# Minibinder changes against an ArsR/SmtB family transcription factor

A strand-borne histidine, followed directly by two tyrosines, marked this site on an ArsR/SmtB family transcription factor from Paenibacillus massiliensis. The site also took in a helix and the protein's amino terminus.

Target sequence: MRTPTIPDTSTLNLTTVFNALGDPIRMKIAHCLASSGEKNCSAFEVGHISKSTLSHHIKILREAGVIQPRIEGKQHYYSIRKKDLNHRFPGILDLIIAEGGEEK

Starting minibinder, 81 residues: SEEKRRARALAEDMLAELEGASDAQADRIMELFFDLAWDLGVEVDDFYEGLEELFGKRPSRRARRNARRAEEIYERERARQ

Predicted structure:
Amino acid sequence: MRTPTIPDTSTLNLTTVFNALGDPIRMKIAHCLASSGEKNCSAFEVGHISKSTLSHHIKILREAGVIQPRIEGKQHYYSIRKKDLNHRFPGILDLIIAEGGEEK
Amino acid sequence: SEEKRRARALAEDMLAELEGASDAQADRIMELFFDLAWDLGVEVDDFYEGLEELFGKRPSRRARRNARRAEEIYERERARQ
């Protein structure tokens, strides 16, 4: 089983990260993960979007280095790359938590 | 089995999204569903098995076109494992 490629910390790019977070749905996903920790992909609460649209948003966040996968058995989870993001862009997680929306 | 049932359900969801899609939209939808299969822990072989069955029930020109594209994506995904 393959694991999707994620960027190395030294290749995190601010413009790419801002583009990934520059969408209301992706910001809501990032806020949810930053506030509550890991989530199974099927548990994202992003309204009435199609599965292909959800997959699109997850891919953008992952390829930008905002989120990372973790596999446990047959379950795939995502989490915010907190240490890497805070190291490269101090304060970014605080902004996501404070401004990214309301959690259930 | 639970795994095969999940894989078939995902294949059915993809076919539903393909309804009315242009060729460009259909290609993108199929790529995204193969990515989603991985995200959900669905085995790609089980997912493709479901697609083959569903495409075979709909022998339209568009269904055959989409089936060829899905096969190309599947073969790429198998080779990456």

All structures and binding outcomes here were computed, not measured. Each candidate was built on and compared with the incumbent, the best design up to that point.

## Glutamate 17 to leucine

Under the change of glutamate 17 to leucine, predicted binding was far worse, and no reliable pose emerged. From the binder's first helix, Glu17 had hydrogen-bonded to target Ser52 and the backbone of Lys51 and Ser52. Leucine's side chain cannot accept such bonds, which probably explains the loss.

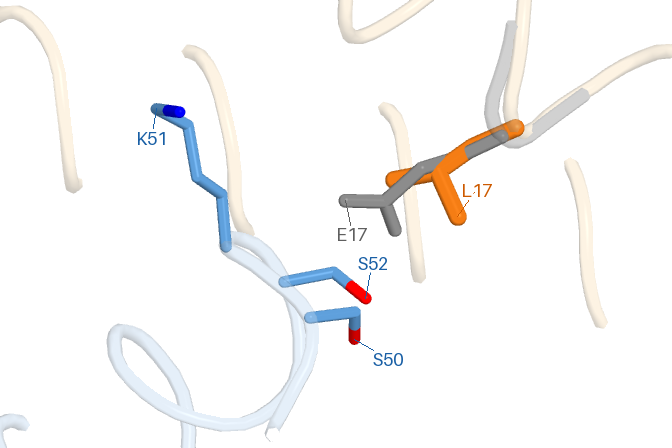
Glutamate 17 to leucine, overlaid on the earlier pose, with the old side chain gray, the new orange, and target Ser50, Lys51 and Ser52 blue. Dashes in these pictures mark polar contacts in a single prediction; the discussion ignores those that don't recur across predictions.

## Aspartate 13 to tryptophan, glycine 41 to serine

The variant with aspartate 13 to tryptophan and glycine 41 to serine behaved as a severely compromised binder in the predictions, lacking a dependable pose. The binder's Asp13 had formed a salt bridge with target Lys51, which tryptophan cannot do. Its loop residue Gly41 had only grazed target Lys74 and His76.

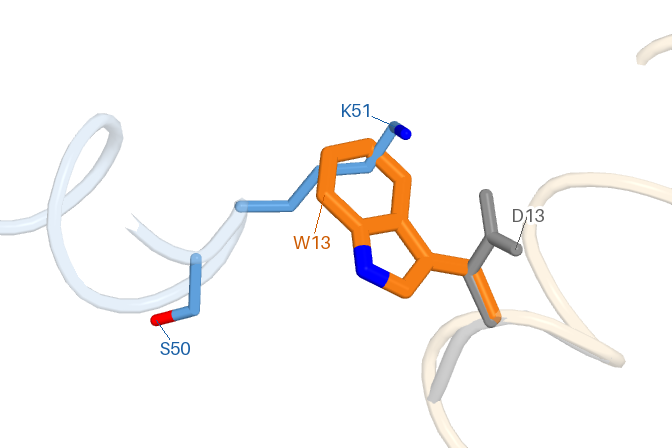
Aspartate 13 to tryptophan, overlaid on the earlier pose near target Ser50 and Lys51.

## Leucine 32 to asparagine, glycine 41 to serine, glutamate 71 to arginine

Carrying leucine 32 to asparagine, glycine 41 to serine and glutamate 71 to arginine, the binder was predicted to bind better, and became the incumbent. In its second helix, Leu32 had rested against target Ser52, Ser55 and His56; Asn32 added a hydrogen bond to the Ser52 backbone, while Ser41 bonded to the His76 backbone. Position 71 had no lasting target contact either way.

The new bonds plausibly outweighed losses elsewhere, including a salt bridge to target Lys59, though no change was isolated. Ser41's presence here pointed to Trp13 as the previous candidate's likelier problem.

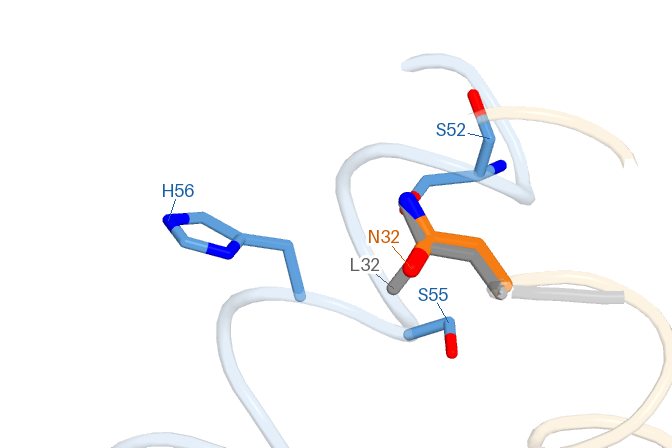
Leucine 32 to asparagine beside target Ser52, Ser55 and His56.

## Glutamate 3 to serine, serine 41 to leucine

With glutamate 3 to serine and serine 41 to leucine in place, the modelled binder fell far short of the incumbent. Position 3, in the first helix, lost its faint contact with target Lys74. Leu41 lay against target Ile71 and His76 but gave up the backbone hydrogen bond, possibly a poor trade.

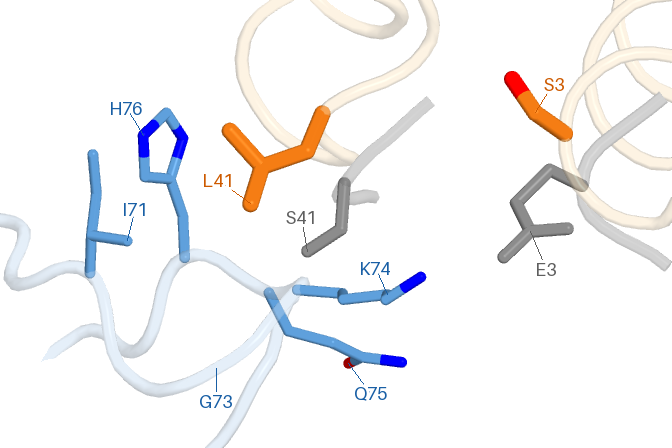
Serine 41 to leucine and glutamate 3 to serine, with target Ile71, Lys74 and His76.

## Glutamate 3 to tryptophan, glutamine 81 to tryptophan

After glutamate 3 to tryptophan and glutamine 81 to tryptophan, computed affinity was much lower. As before, binder position 3 brushed target Lys74 and the terminal position 81 leaned on target Met1. The contacts did not explain the drop.

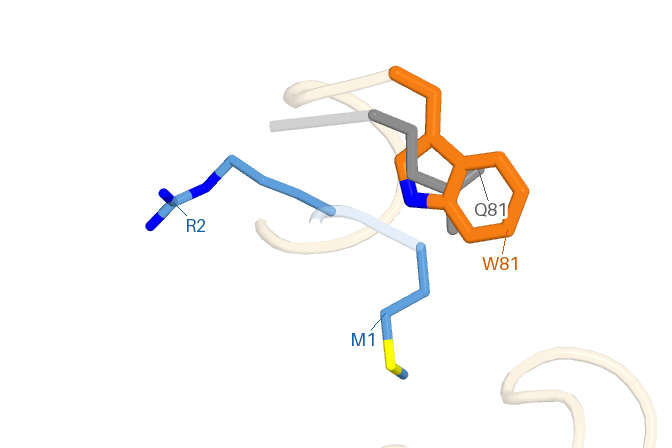
Glutamine 81 to tryptophan near target Met1 and Arg2.

## Arginine 28 to glutamate, leucine 40 to glutamate

One would expect the variant with arginine 28 to glutamate and leucine 40 to glutamate to bind more tightly, and it became the incumbent. Neither second-helix position had been in steady contact with the target, and afterwards only Glu40 brushed target Lys51. The binder's Ser41 gained a bond to the target's Lys74 backbone. Added negative charge may have suited this lysine-bearing site, but the direct contacts explained little.

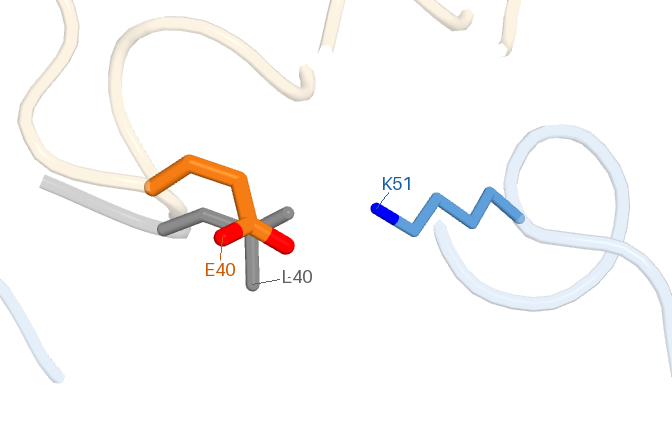
Leucine 40 to glutamate beside target Lys51.

## Glutamate 17 to serine

Under glutamate 17 to serine, modelled binding was far worse, with no trustworthy pose. The incumbent's Glu17 had bonded to target Ser50 as well as Lys51 and Ser52. Serine, though polar, was presumably too short to replace it.

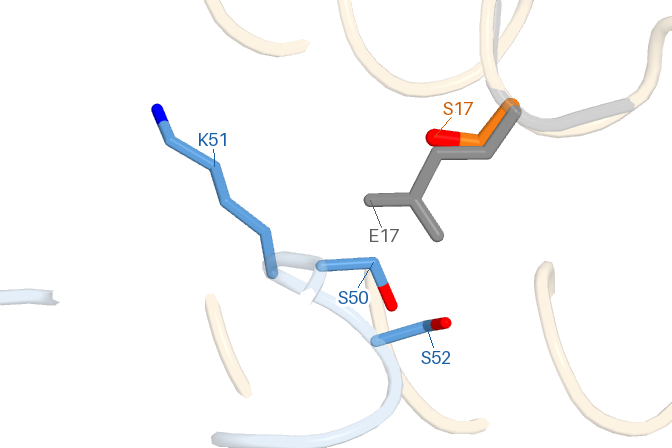
Glutamate 17 to serine, overlaid on the earlier pose by target Ser50, Lys51 and Ser52.

## Aspartate 13 to tryptophan, glutamate 17 to tyrosine, phenylalanine 33 to tyrosine

The variant combining aspartate 13 to tryptophan, glutamate 17 to tyrosine and phenylalanine 33 to tyrosine was predicted to be a much poorer binder, and its placement was uncertain. All three original residues had engaged target Lys51, with the binder's Phe33 also covering Ser52. Losing both carboxylates could have sufficed, so Tyr33 could not be judged.

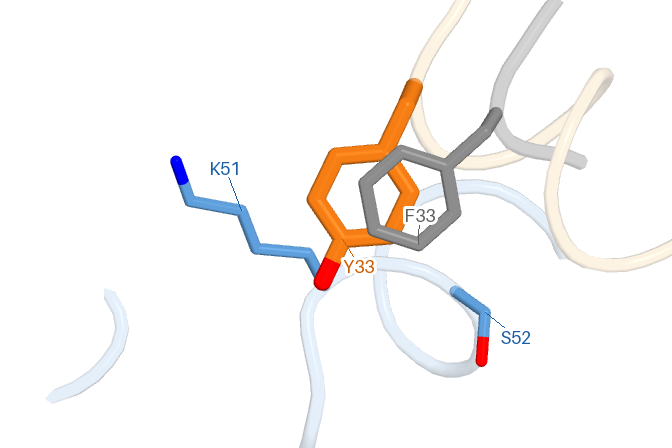
Phenylalanine 33 to tyrosine, overlaid on the earlier pose by target Lys51 and Ser52.

## Phenylalanine 33 to asparagine

Carrying phenylalanine 33 to asparagine, the binder was expected to bind far worse than the incumbent. The second-helix ring had lain across target Lys51 and Ser52, whereas asparagine scarcely reached Ser52. The binder's Asp13 and Glu17 also lost their bonds to Lys51, suggesting that the ring had supported the surrounding polar network.

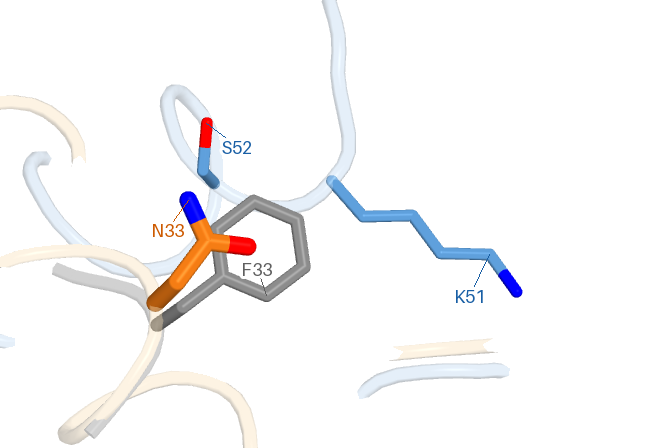
Phenylalanine 33 to asparagine beside target Lys51 and Ser52.

## Glutamate 17 to aspartate

With glutamate 17 to aspartate in place, the modelled binder greatly underperformed the incumbent and had no convincing pose. Aspartate kept the charge but was one methylene shorter, so bonding to target Ser50, Lys51 and Ser52 apparently depended on reach.

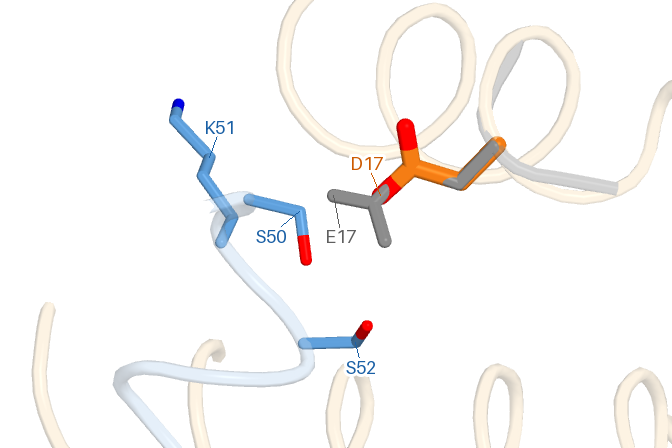
Glutamate 17 to aspartate, overlaid on the earlier pose by target Ser50, Lys51 and Ser52.

## Isoleucine 29 to threonine, asparagine 32 to proline, glutamate 43 to aspartate

After isoleucine 29 to threonine, asparagine 32 to proline and glutamate 43 to aspartate, predicted affinity was far lower. The binder's smaller Thr29 and Asp43 loosened contacts with target Ser52 and Met1, respectively. Pro32 lost the bond to the target's Ser52 backbone and contact with His56, and may have strained the second helix.

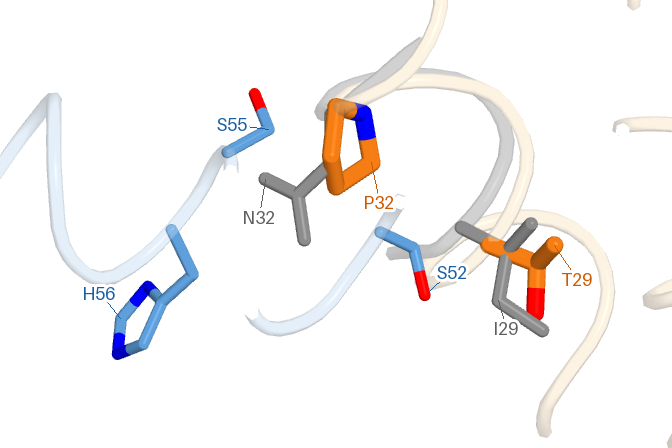
Asparagine 32 to proline and isoleucine 29 to threonine, with target Ser52, Ser55 and His56.

## Glutamate 3 to aspartate, leucine 36 to serine, tryptophan 38 to histidine

One would expect the variant with glutamate 3 to aspartate, leucine 36 to serine and tryptophan 38 to histidine to bind far more weakly; no credible pose was found. The binder's Glu3 had been peripheral, but Leu36 had covered target Lys51 and Ser55, and Trp38 had nestled among target Met1, Thr3, Pro4, Pro69, Ile71, His76 and Tyr78. Shrinking both second-helix side chains probably removed too much nonpolar surface.

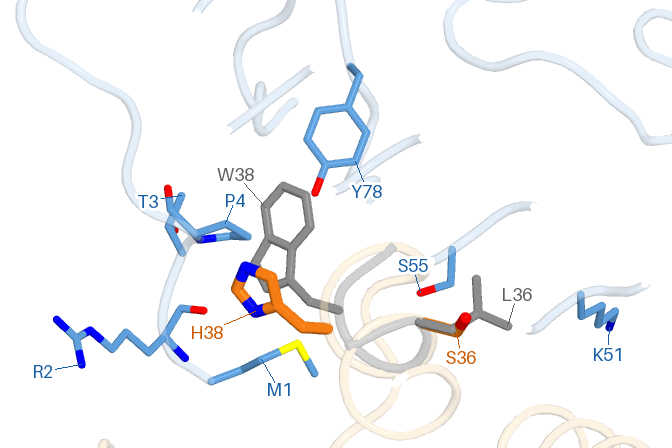
Tryptophan 38 to histidine and leucine 36 to serine, overlaid on the earlier pose with target Pro4, Lys51, Ser55 and Tyr78.

## Aspartate 39 to leucine

Under aspartate 39 to leucine, predicted binding was better, and this candidate became the incumbent. Late in the binder's second helix, Asp39 had touched and hydrogen-bonded to target Tyr78. Leucine surrendered that bond but settled against both Tyr77 and Tyr78, and the binder's Trp38 also reached Tyr77. The tyrosines seemed to prefer a nonpolar neighbor to a carboxylate, which is costly to bury.

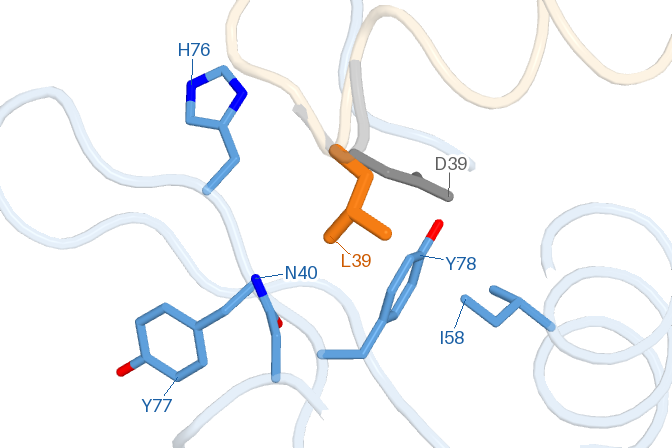
Aspartate 39 to leucine among target Ile58, Tyr77 and Tyr78.

## Glutamate 17 to asparagine, isoleucine 29 to leucine

The variant with glutamate 17 to asparagine and isoleucine 29 to leucine behaved as a much weaker binder in the predictions. The binder's Asn17 bonded only to target Ser50, abandoning Lys51 and Ser52, and Leu29 hardly met Ser52. The salt bridge to Lys51 also vanished. New contacts with target His56 and Lys59 suggested a shifted pose that did not compensate.

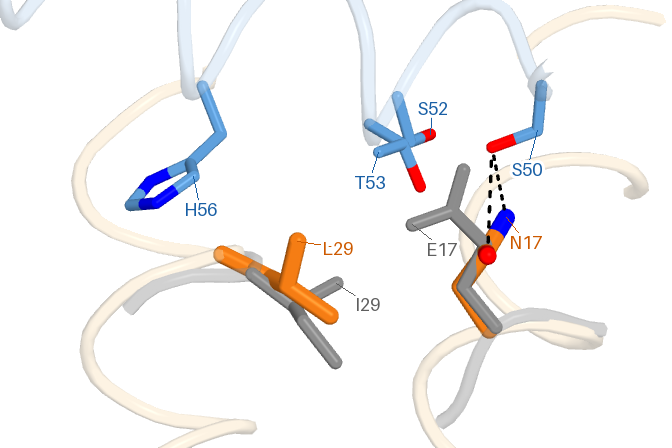
Glutamate 17 to asparagine and isoleucine 29 to leucine by target Ser50, Ser52 and His56, with the old binder overlaid on the new pose.

## Leucine 39 to histidine, serine 41 to methionine

Carrying leucine 39 to histidine and serine 41 to methionine, the binder was predicted to bind worse than the incumbent. His39 kept contact with target Tyr78 but lost Tyr77. Met41 lay along target Lys74, Gln75 and His76 without serine's backbone bonds. Either loss could have been responsible.

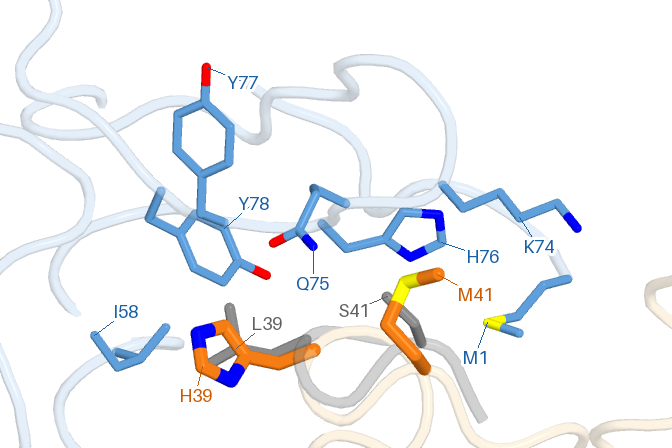
Serine 41 to methionine and leucine 39 to histidine, with target Lys74, His76, Tyr77 and Tyr78.

## Tryptophan 38 to phenylalanine, glutamate 43 to aspartate

With tryptophan 38 to phenylalanine and glutamate 43 to aspartate in place, the modelled binder trailed the incumbent by a wide margin. Phe38 retained much of the pocket but lost target Met1, Tyr77 and a hydrogen bond to His76, while Asp43 withdrew from Met1. The indole's size and NH group may both have mattered, although the changes were not separated.

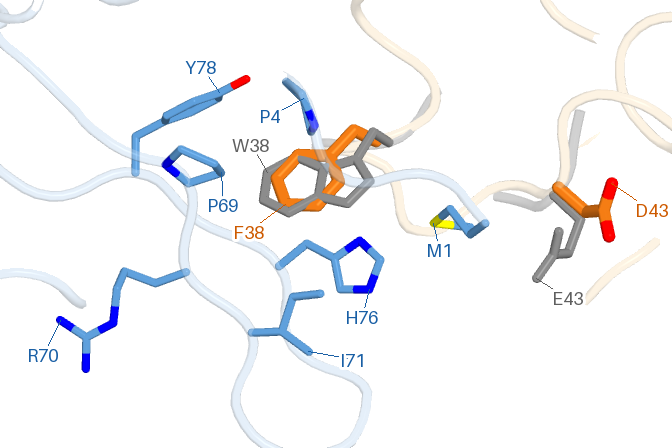
Tryptophan 38 to phenylalanine and glutamate 43 to aspartate, with target Met1, Pro4, Ile71 and His76.

## Leucine 39 to aspartate, serine 41 to glycine

After leucine 39 to aspartate and serine 41 to glycine, both reversions, computed affinity was far lower. Asp39 regained its bond to target Tyr78 but left Tyr77, and Gly41 lost the bonds to the target's Lys74 and His76 backbone. The binder's Trp38 also lost Tyr77 and a bond to His76, suggesting that these neighbors had helped seat it.

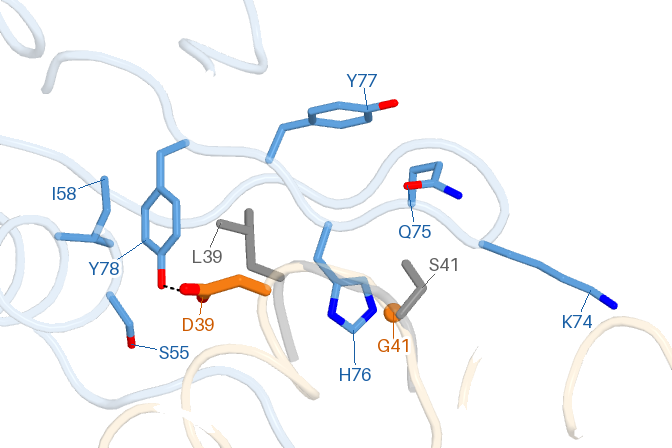
Leucine 39 to aspartate and serine 41 to glycine, with target Lys74, His76, Tyr77 and Tyr78.

## The best design and what the target wanted

The best design came from aspartate 39 to leucine, and also carried Glu28, Asn32, Glu40, Ser41 and Arg71. Its interface was confidently modelled and its predicted binding far exceeded the starting design's.

Final sequence: SEEKRRARALAEDMLAELEGASDAQADEIMENFFDLAWLESVEVDDFYEGLEELFGKRPSRRARRNARRAREIYERERARQ

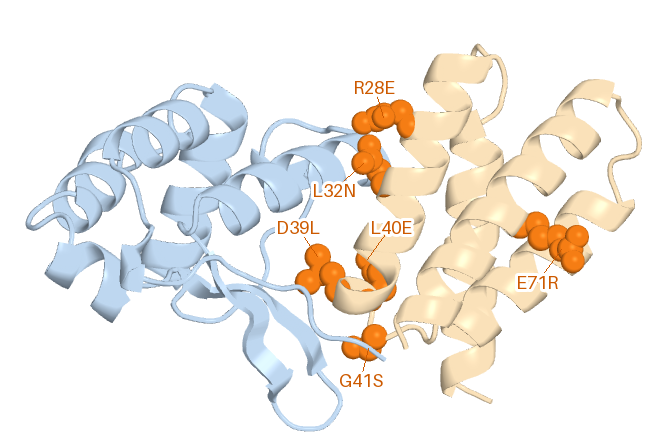
The final complex, with the target pale blue, the binder pale orange and side chains differing from the start as orange spheres.

At target Lys51 and Ser52, the predictions favored the binder's long Glu17 carboxylate, a salt bridge from Asp13 and the ring of Phe33. Nonpolar Ile29 and Leu36 and hydrogen-bonding Asn32 completed that patch, though none was tested alone.

Around target His76, Tyr77 and Tyr78, they favored a large, hydrogen-bonding tryptophan at binder position 38, nonpolar leucine at 39 and a small serine at 41 that could bond to the target backbone. Acidic residues at 28 and 40 helped as a pair.

The predictions argued most clearly against replacing the binder's Glu17, even with aspartate, making position 33 small and polar, or leaving aspartate at 39. Combined changes also cautioned against tryptophan at 13, proline at 32, smaller rings at 38 and bulky nonpolar side chains at 41.